# Fitting a minibinder to an ArsR-type domain

The surface our binder covers is built mostly from helices. Leucines and aromatic side chains give it an oily character, charged residues lie among them, and a short glycine-containing loop offers exposed backbone. It belongs to a bacterial HTH arsR-type domain-containing protein.

Target sequence: MGAQLVKDKDSILQRYARVLKVLGNPLRLKIVTALMEKRCRVGKLTDCVNEKLPIISQQIAILRKEGLIEGDRDKNSIKYRIKDRFTKNLIQFVLKELNKENDY

Our 83-residue minibinder meets this surface with its first and third helices.

Starting sequence: SDKEALALFIKALQKFGKLLEAIASGTTKTTTAITKMTKLKDEFKNDAKEAKKGKGGKIFAKMFEALAKLAEEIIELLKKEDK

In silico complex, binder last:
């Protein structure tokens, strides 16, 4: 009953757990939220999250390594976007509620 | 304050992730997993209520409600396994 059925859902739960743990960091959450609301280059992220470029770059590297975001070249810079469907859905759900409150 | 509510939300994400990891590892019986997830869901509902008491807390209240809804979906998933 339990062990075999849980194994298939264990992959899904393991992915959810990893995403929640990665997003459970104030700066990483701010970065992912900024990327969801607007497609941003790294330079624009410093303005969006009010943080120094080296610190943002470290967090971007973590987000890429964990598979939450991916980078695409756009002219002379790299644009980052959310890769992971679960992360998109969670952040979209949160942002949808925030937008109802803020009008932005 | 918004800083305190954000810190509480970050801790909620961490706690949720740790519980899911434990369940996914297969070391937690399904009935125990449902009990722990239900307790966490209720904690998020309470966090939402507490967030509403602060001015500007509607946003964080909705964020905690979102976590509670996600926890409920996972509870339903676990219950289908335990049939």
């Amino acid at each position: 009953m339990g062990a075999q059925l849980v194994k298939d859902k264990d992959s899904i739960l393991q992915r959810y757990a990893r995403v929640l743990k990665v997003l459970g960091n104030p700066l990483r959450l701010k970065i992912v939220t900024a990327l969801m609301e607007k497609r941003c280059r790294v330079g624009k992220l410093t303005d969006c999250v009010n943080e120094k470029l080296p610190i943002i770059s470290q967090q971007i590297a973590i987000l890429r390594k964990e598979g939450l975001i991916e980078g695409d070249r756009d002219k002379n810079s790299i644009k980052y976007r959310i890769k992971d469907r679960f992360t998109k859905n969670l952040i979209q759900f949160v942002l949808k509620e925030l937008n109802k409150e803020n009008d932005y | 304050s918004d800083k305190e509510a954000l810190a509480l939300f970050i801790k909620a994400l961490q706690k949720f992730g740790k519980l899911l990891e434990a369940i996914a590892s297969g070391t937690t019986k399904t009935t125990t997993a449902i009990t722990k997830m239900t307790k966490l869901k209720d904690e998020f509902k309470n966090d939402a209520k507490e967030a509403k008491k602060g001015k500007g807390g509607k946003i964080f209240a909705k964020m905690f409600e979102a976590l509670a809804k996600l926890a409920e979906e996972i509870i339903e998933l676990l219950k289908k396994e335990d049939k």

Every structure and binding outcome here is computed, so treat each as a plausible guess rather than a measurement. Each variant is made from, and compared with, the current lead, meaning the best design so far. Target residues are always labelled as such; all others are the binder's.

## 1. M63→Y + L77→S + K83→E

On helix 3, M63 rests on target V94 and L77 makes a backbone hydrogen bond to target K9. The terminal K83 has no lasting contact. Which verdict describes the effect on binding?

Prediction: Decline.

Y63 reaches target F93 and V94, while S77 touches target V6 and hydrogen-bonds to the backbone of target A3. The salt bridge from K62 to target E97 disappears, but we cannot single out a cause. The starting design stays.

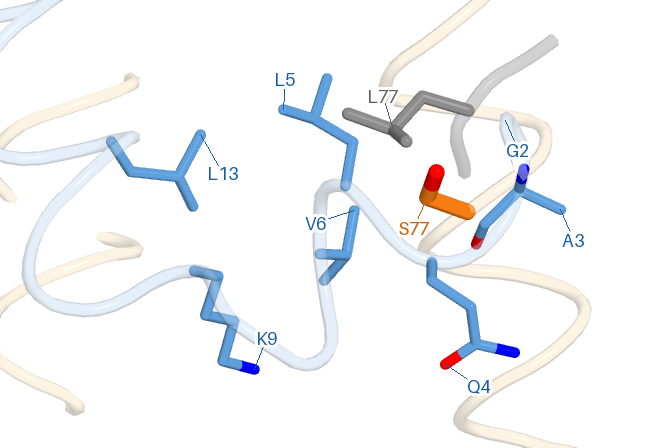
L77→S near target A3, V6 and K9, with the old side chain gray, the new one orange and target residues blue. These views use one predicted model apiece and draw its polar contacts as dashes; the text counts only contacts that most of the models share.

## 2. G17→L + E81→K

G17, on helix 1, grazes target A17, L20 and K21. E81, on helix 3, touches target L5 and K9 and hydrogen-bonds to the backbone of target V6. Does this variant hold the target more tightly?

Prediction: Seemingly not; its grip loosens greatly.

No reliable bound arrangement emerges. Leucine may be too large for the space at position 17, and K81 may repel target K9.

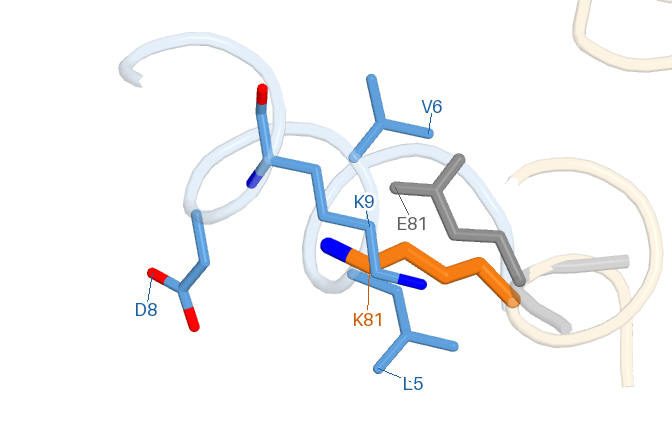
E81→K, laid onto the earlier design's pose, beside target L5, V6, D8 and K9.

## 3. L13→Q + Q14→I

On helix 1, L13 lies against target L23 and G24, and Q14 hydrogen-bonds to that glycine's backbone. Tighter or looser binding?

Prediction: Much looser.

The binder cannot be placed with confidence. Glutamine brings a polar group to an oily contact, and isoleucine's side chain cannot hydrogen-bond, so either change could be responsible.

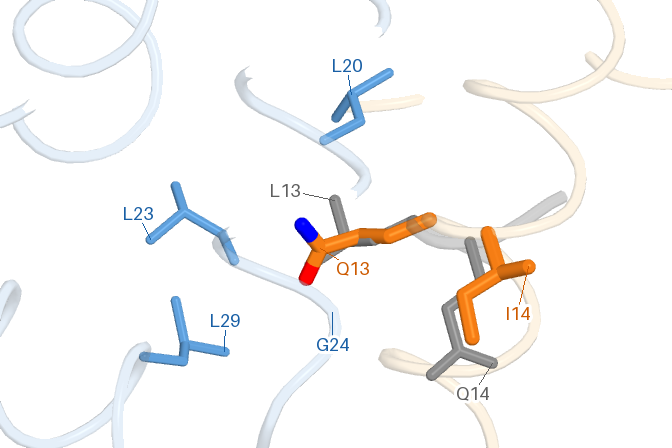
L13→Q + Q14→I beside target L20, L23, G24 and L29.

## 4. I10→Y + I23→F

I10 nestles against target G24, N25, P26 and L29. Farther along helix 1, I23 brushes target D10 and L13. Does this variant bind less well than the current lead?

Prediction: Yes, far less well.

There is no trustworthy complex to inspect. Perhaps one or both rings are too bulky to let helix 1 settle.

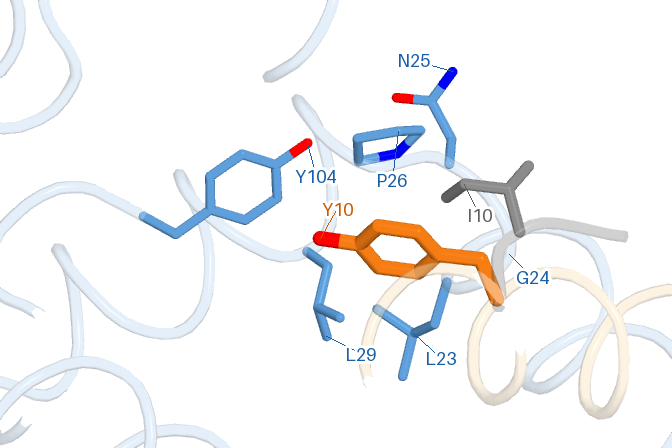
I10→Y beside target G24, N25, P26 and L29.

## 5. G17→S + M63→A

G17 only skims target A17, L20 and K21, while M63 contacts target V94. Is binding gained or reduced?

Prediction: Gained.

S17 hydrogen-bonds to the backbone of target A17 and sits against target L20 and K21. A63 hardly reaches target F93, and K62 loses its salt bridge to target E97, which therefore seems dispensable. Serine plausibly suits a narrow gap, although trimming position 63 may also help. This variant becomes the current lead.

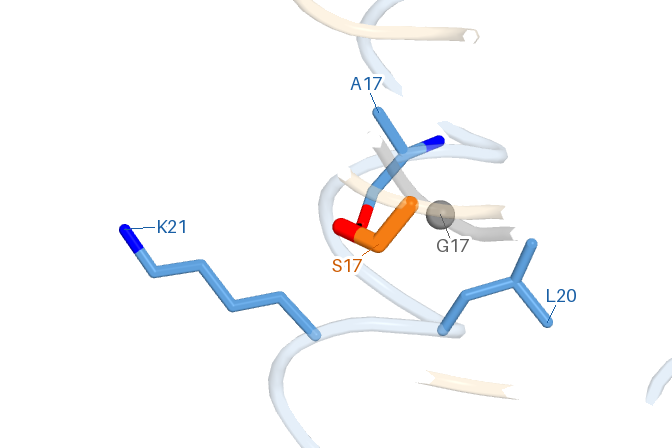
G17→S beside target A17, L20 and K21.

## 6. K36→R + G54→S + K58→R

K36 is on helix 2, G54 in a loop and K58 on helix 3. None steadily touches the target in the current lead. Would you expect these changes to destabilise the complex?

Prediction: No, its stability likely stays about the same.

The new residues also stay off the target, which probably explains the result. I23 and I74 lose contact with target L13 and Y16, respectively, at no evident cost. The changes are not kept.

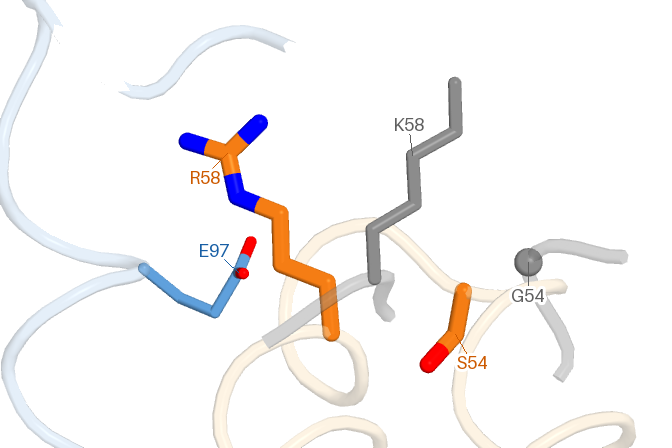
K58→R + G54→S, shown with target E97.

## 7. L13→F + A24→Y + I59→V

L13 touches target L23 and G24, and A24, late in helix 1, meets target L13 and Q14. I59, on helix 3, now has no steady partner. What happens to binding?

Prediction: Decline.

F13 adds target L20 and L90, Y24 adds target A17, and V59 reaches target L98. Yet F9 loses target L29. The larger rings may shift helix 1, suggesting that extra contacts need not mean a better fit.

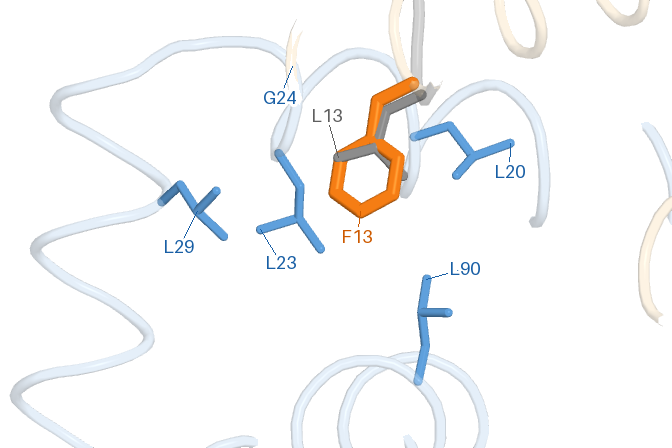
L13→F among target L20, L23, G24, L29 and L90.

## 8. I10→F + I59→L

I10 fits against target G24, N25, P26 and L29, while I59 lacks a lasting contact. Does this variant grip the target more firmly?

Prediction: Seemingly not; its hold is far weaker.

L59 meets target E97 and L98, and K62 gains target F93. However, F10 loses target N25, F9 loses target L29, and Q14 no longer hydrogen-bonds to target G24. Together with variant 4, this suggests that a ring at position 10 crowds the target's loop.

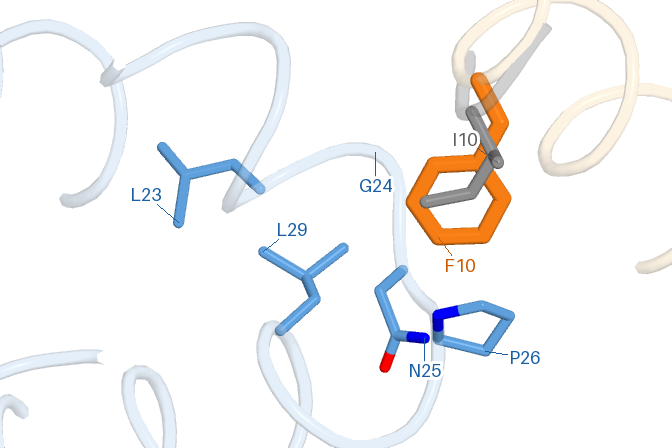
I10→F beside target G24, N25, P26 and L29.

## 9. I59→P + A66→F

Both positions lie on helix 3, and neither holds a steady contact in the current lead. Is binding tighter or looser afterwards?

Prediction: Tighter.

F66 settles against target F86, N89, L90 and F93, and K62 also meets target F93. P59 merely grazes target E97, and I74 loses target Y16. Covering a largely hydrophobic patch with a ring is the likeliest benefit, though proline's part is not isolated. Both changes enter the current lead.

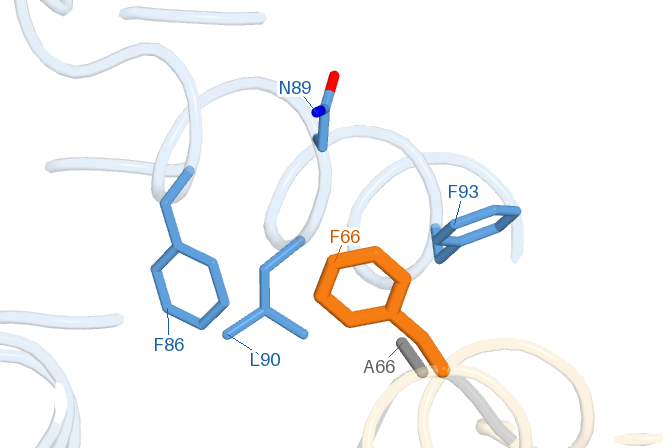
A66→F beside target F86, N89, L90 and F93.

## 10. K3→V + F9→W

On helix 1, K3 has no regular partner, while F9 now touches target L29, L90 and V94. Does this variant bind less well than the current lead?

Prediction: Yes, much less well.

V3 stays off the target. W9 keeps target L90 and V94 but loses target L29. Tryptophan may fit this junction poorly, although valine, which is less suited to helices than lysine, could contribute.

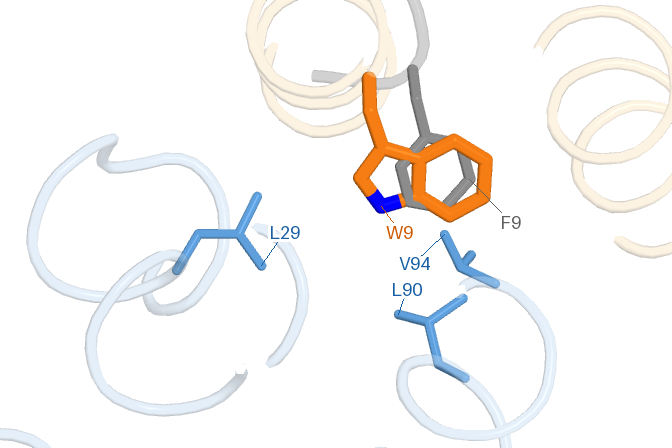
F9→W among target L29, L90 and V94.

## 11. D2→L + L13→M

D2, at the start of helix 1, sits near the similarly negative target E101. L13 contacts target L23 and G24. Is binding gained or reduced?

Prediction: Neither; it is essentially unchanged.

L2 meets target E97 and E101, and M13 adds target L20. Elsewhere, L6 and L67 gain contacts while F9, I10 and A24 give some up, so gains and losses may cancel. The current lead stays.

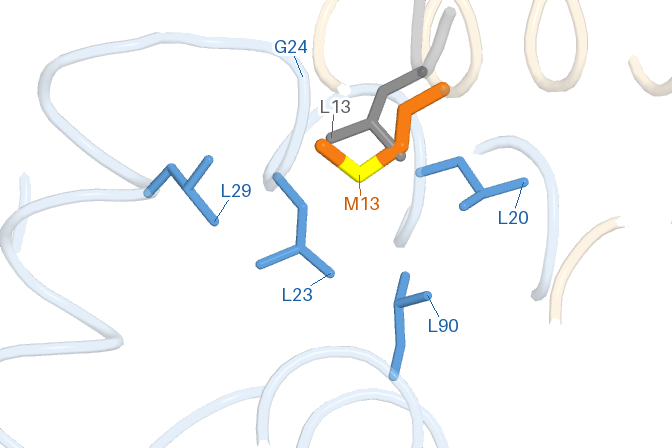
L13→M near target L20, L23 and G24.

## 12. T27→K + L40→I + L70→T

T27, in a loop, and L40, on helix 2, make no lasting target contact. L70, on helix 3, touches target Y16 and F86. Would you expect a less stable complex?

Prediction: No, the complex is likely stabilised.

T70 keeps the same partners, and K27 and I40 remain off the interface. L67 gains target L90, and I74 regains target Y16. Helix 3 may sit more snugly, but the contacts do not reveal which change matters. All three are carried forward.

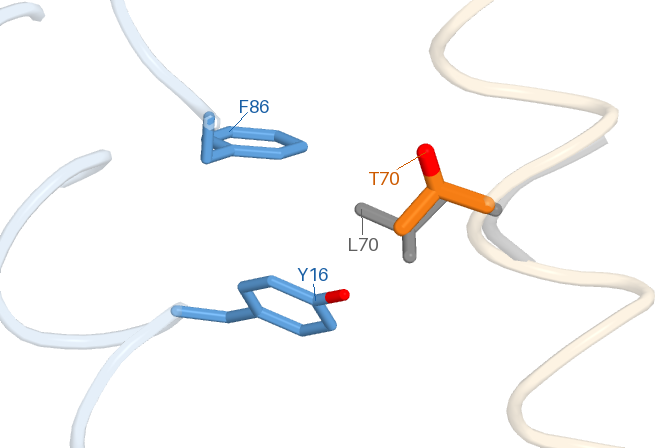
L70→T beside target Y16 and F86.

## 13. L6→V + F9→D + A61→H

L6, on helix 1, brushes target P26, L29 and K30, and F9 spans target L29, L90 and V94. A61, on helix 3, has no steady partner. What verdict sums up the effect on binding?

Prediction: Decline.

V6 meets target L29 and K30, L8 reaches target L29, and H61 skims target E97. But D9 holds on to nothing, and I10 and L13 both shed contacts. Replacing a ring with a charge probably undermines this hydrophobic cluster.

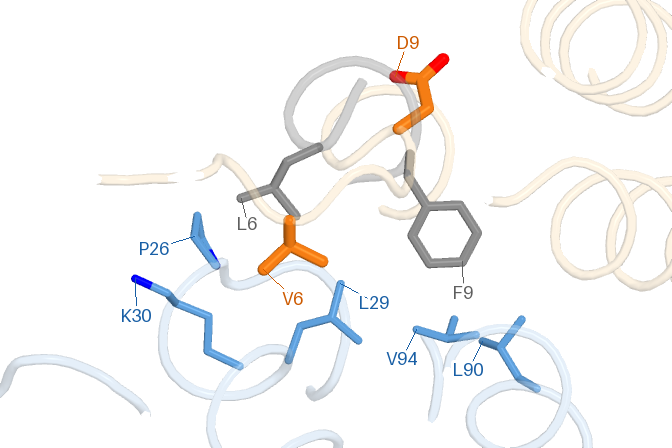
L6→V + F9→D near target P26, L29, K30, L90 and V94.

## 14. S17→K + A63→V

S17 lies against target A17, L20 and K21, hydrogen-bonding to the alanine's backbone. A63 rests on target F93. Does this variant hold on more tightly?

Prediction: Seemingly not; its grip slackens sharply.

Both new residues keep the same neighbours, but the hydrogen bond vanishes, and Q14 and L67 lose packing as L13 and P59 gain some. As with leucine earlier, position 17 may lack room. Repulsion from target K21, or valine's extra bulk, could add to the cost.

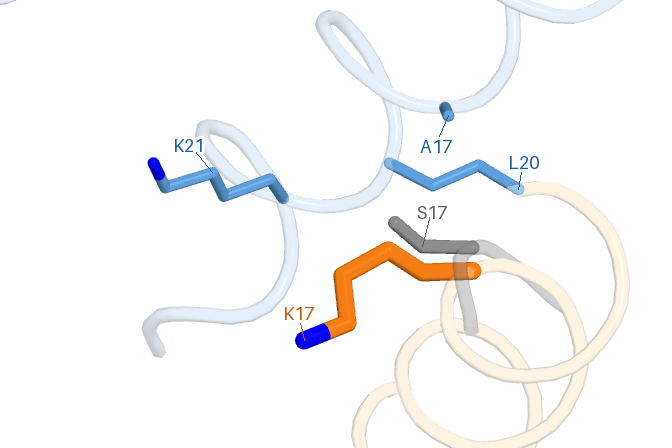
S17→K beside target A17, L20 and K21.

## 15. I10→T + I23→T

I10 contacts target G24, N25, P26 and L29, and I23 now rests on target L13. Tighter or looser?

Prediction: Neither, really.

Both threonines keep those partners. L6 gains target P26 and K30, while F9 loses target L90 and I74 loses target Y16. Threonine branches like isoleucine, which may preserve the fit. Neither change is kept.

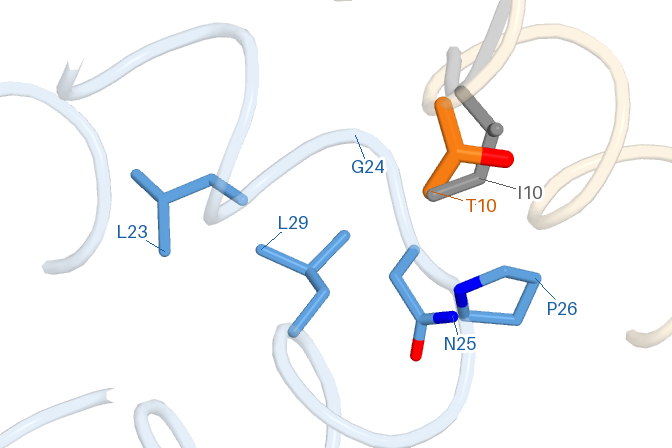
I10→T beside target G24, N25, P26 and L29.

## 16. L8→K + I10→T

L8, on helix 1, has no persistent target contact, while I10 meets target G24, N25, P26 and L29. Does this variant bind less well than the current lead?

Prediction: No, about as well.

K8 stays clear of the target, T10 retains isoleucine's partners, and L6 again gains target P26 and K30. Compact shape seems to matter more than oiliness at position 10. The current lead stays.

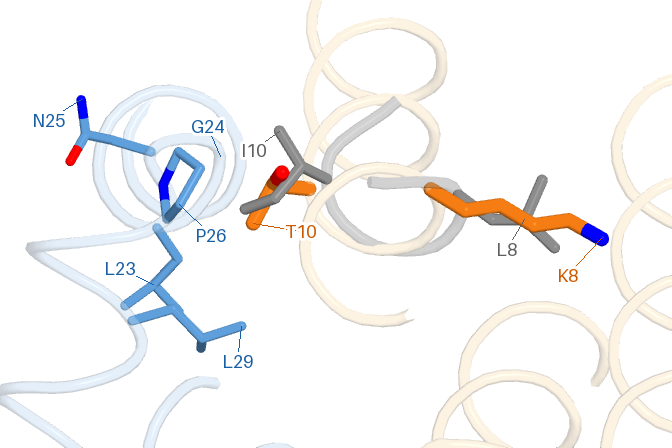
I10→T + L8→K, shown with target G24, N25, P26 and L29.

## What this target wants

The best design is variant 12, which carries G17→S + T27→K + L40→I + I59→P + M63→A + A66→F + L70→T. It is predicted to bind far better than the start, with a confidently modelled interface.

Final sequence: SDKEALALFIKALQKFSKLLEAIASGKTKTTTAITKMTKIKDEFKNDAKEAKKGKGGKPFAKAFEFLAKTAEEIIELLKKEDK

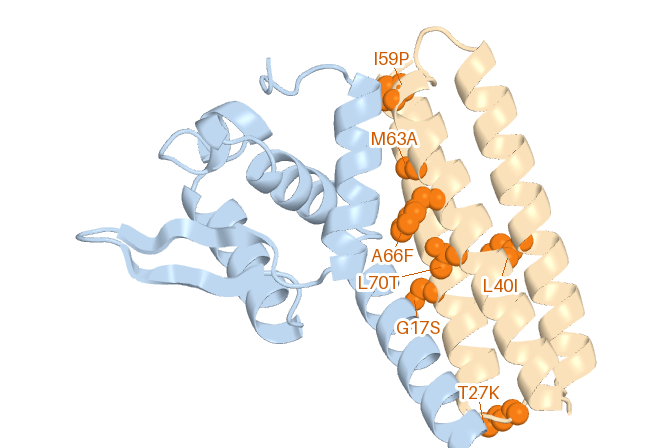
The whole final complex, with the target pale blue, the binder pale orange and side chains that differ from the start as orange spheres.

Because changes always come in groups, preferences at single positions are inferences. On helix 1, the predictions favor phenylalanine at 9 against target L29, L90 and V94, and compact isoleucine or threonine at 10 beside the target's loop. They favor leucine or methionine at 13, with glutamine at 14 and serine at 17 hydrogen-bonding to the backbone of target G24 and A17, respectively.

On helix 3, they favor a small alanine at 63, phenylalanine at 66 against target F86, L90 and F93, and threonine at 70 beside target Y16. Glutamate at 81 forms a salt bridge with target K9.

The predictions argue against rings at 10 or 13, glutamine at 13, tryptophan or aspartate at 9, and long side chains at 17. They favor adding bulk where there is an uncovered hydrophobic patch, and staying compact where the binder already lies close to the target's backbone.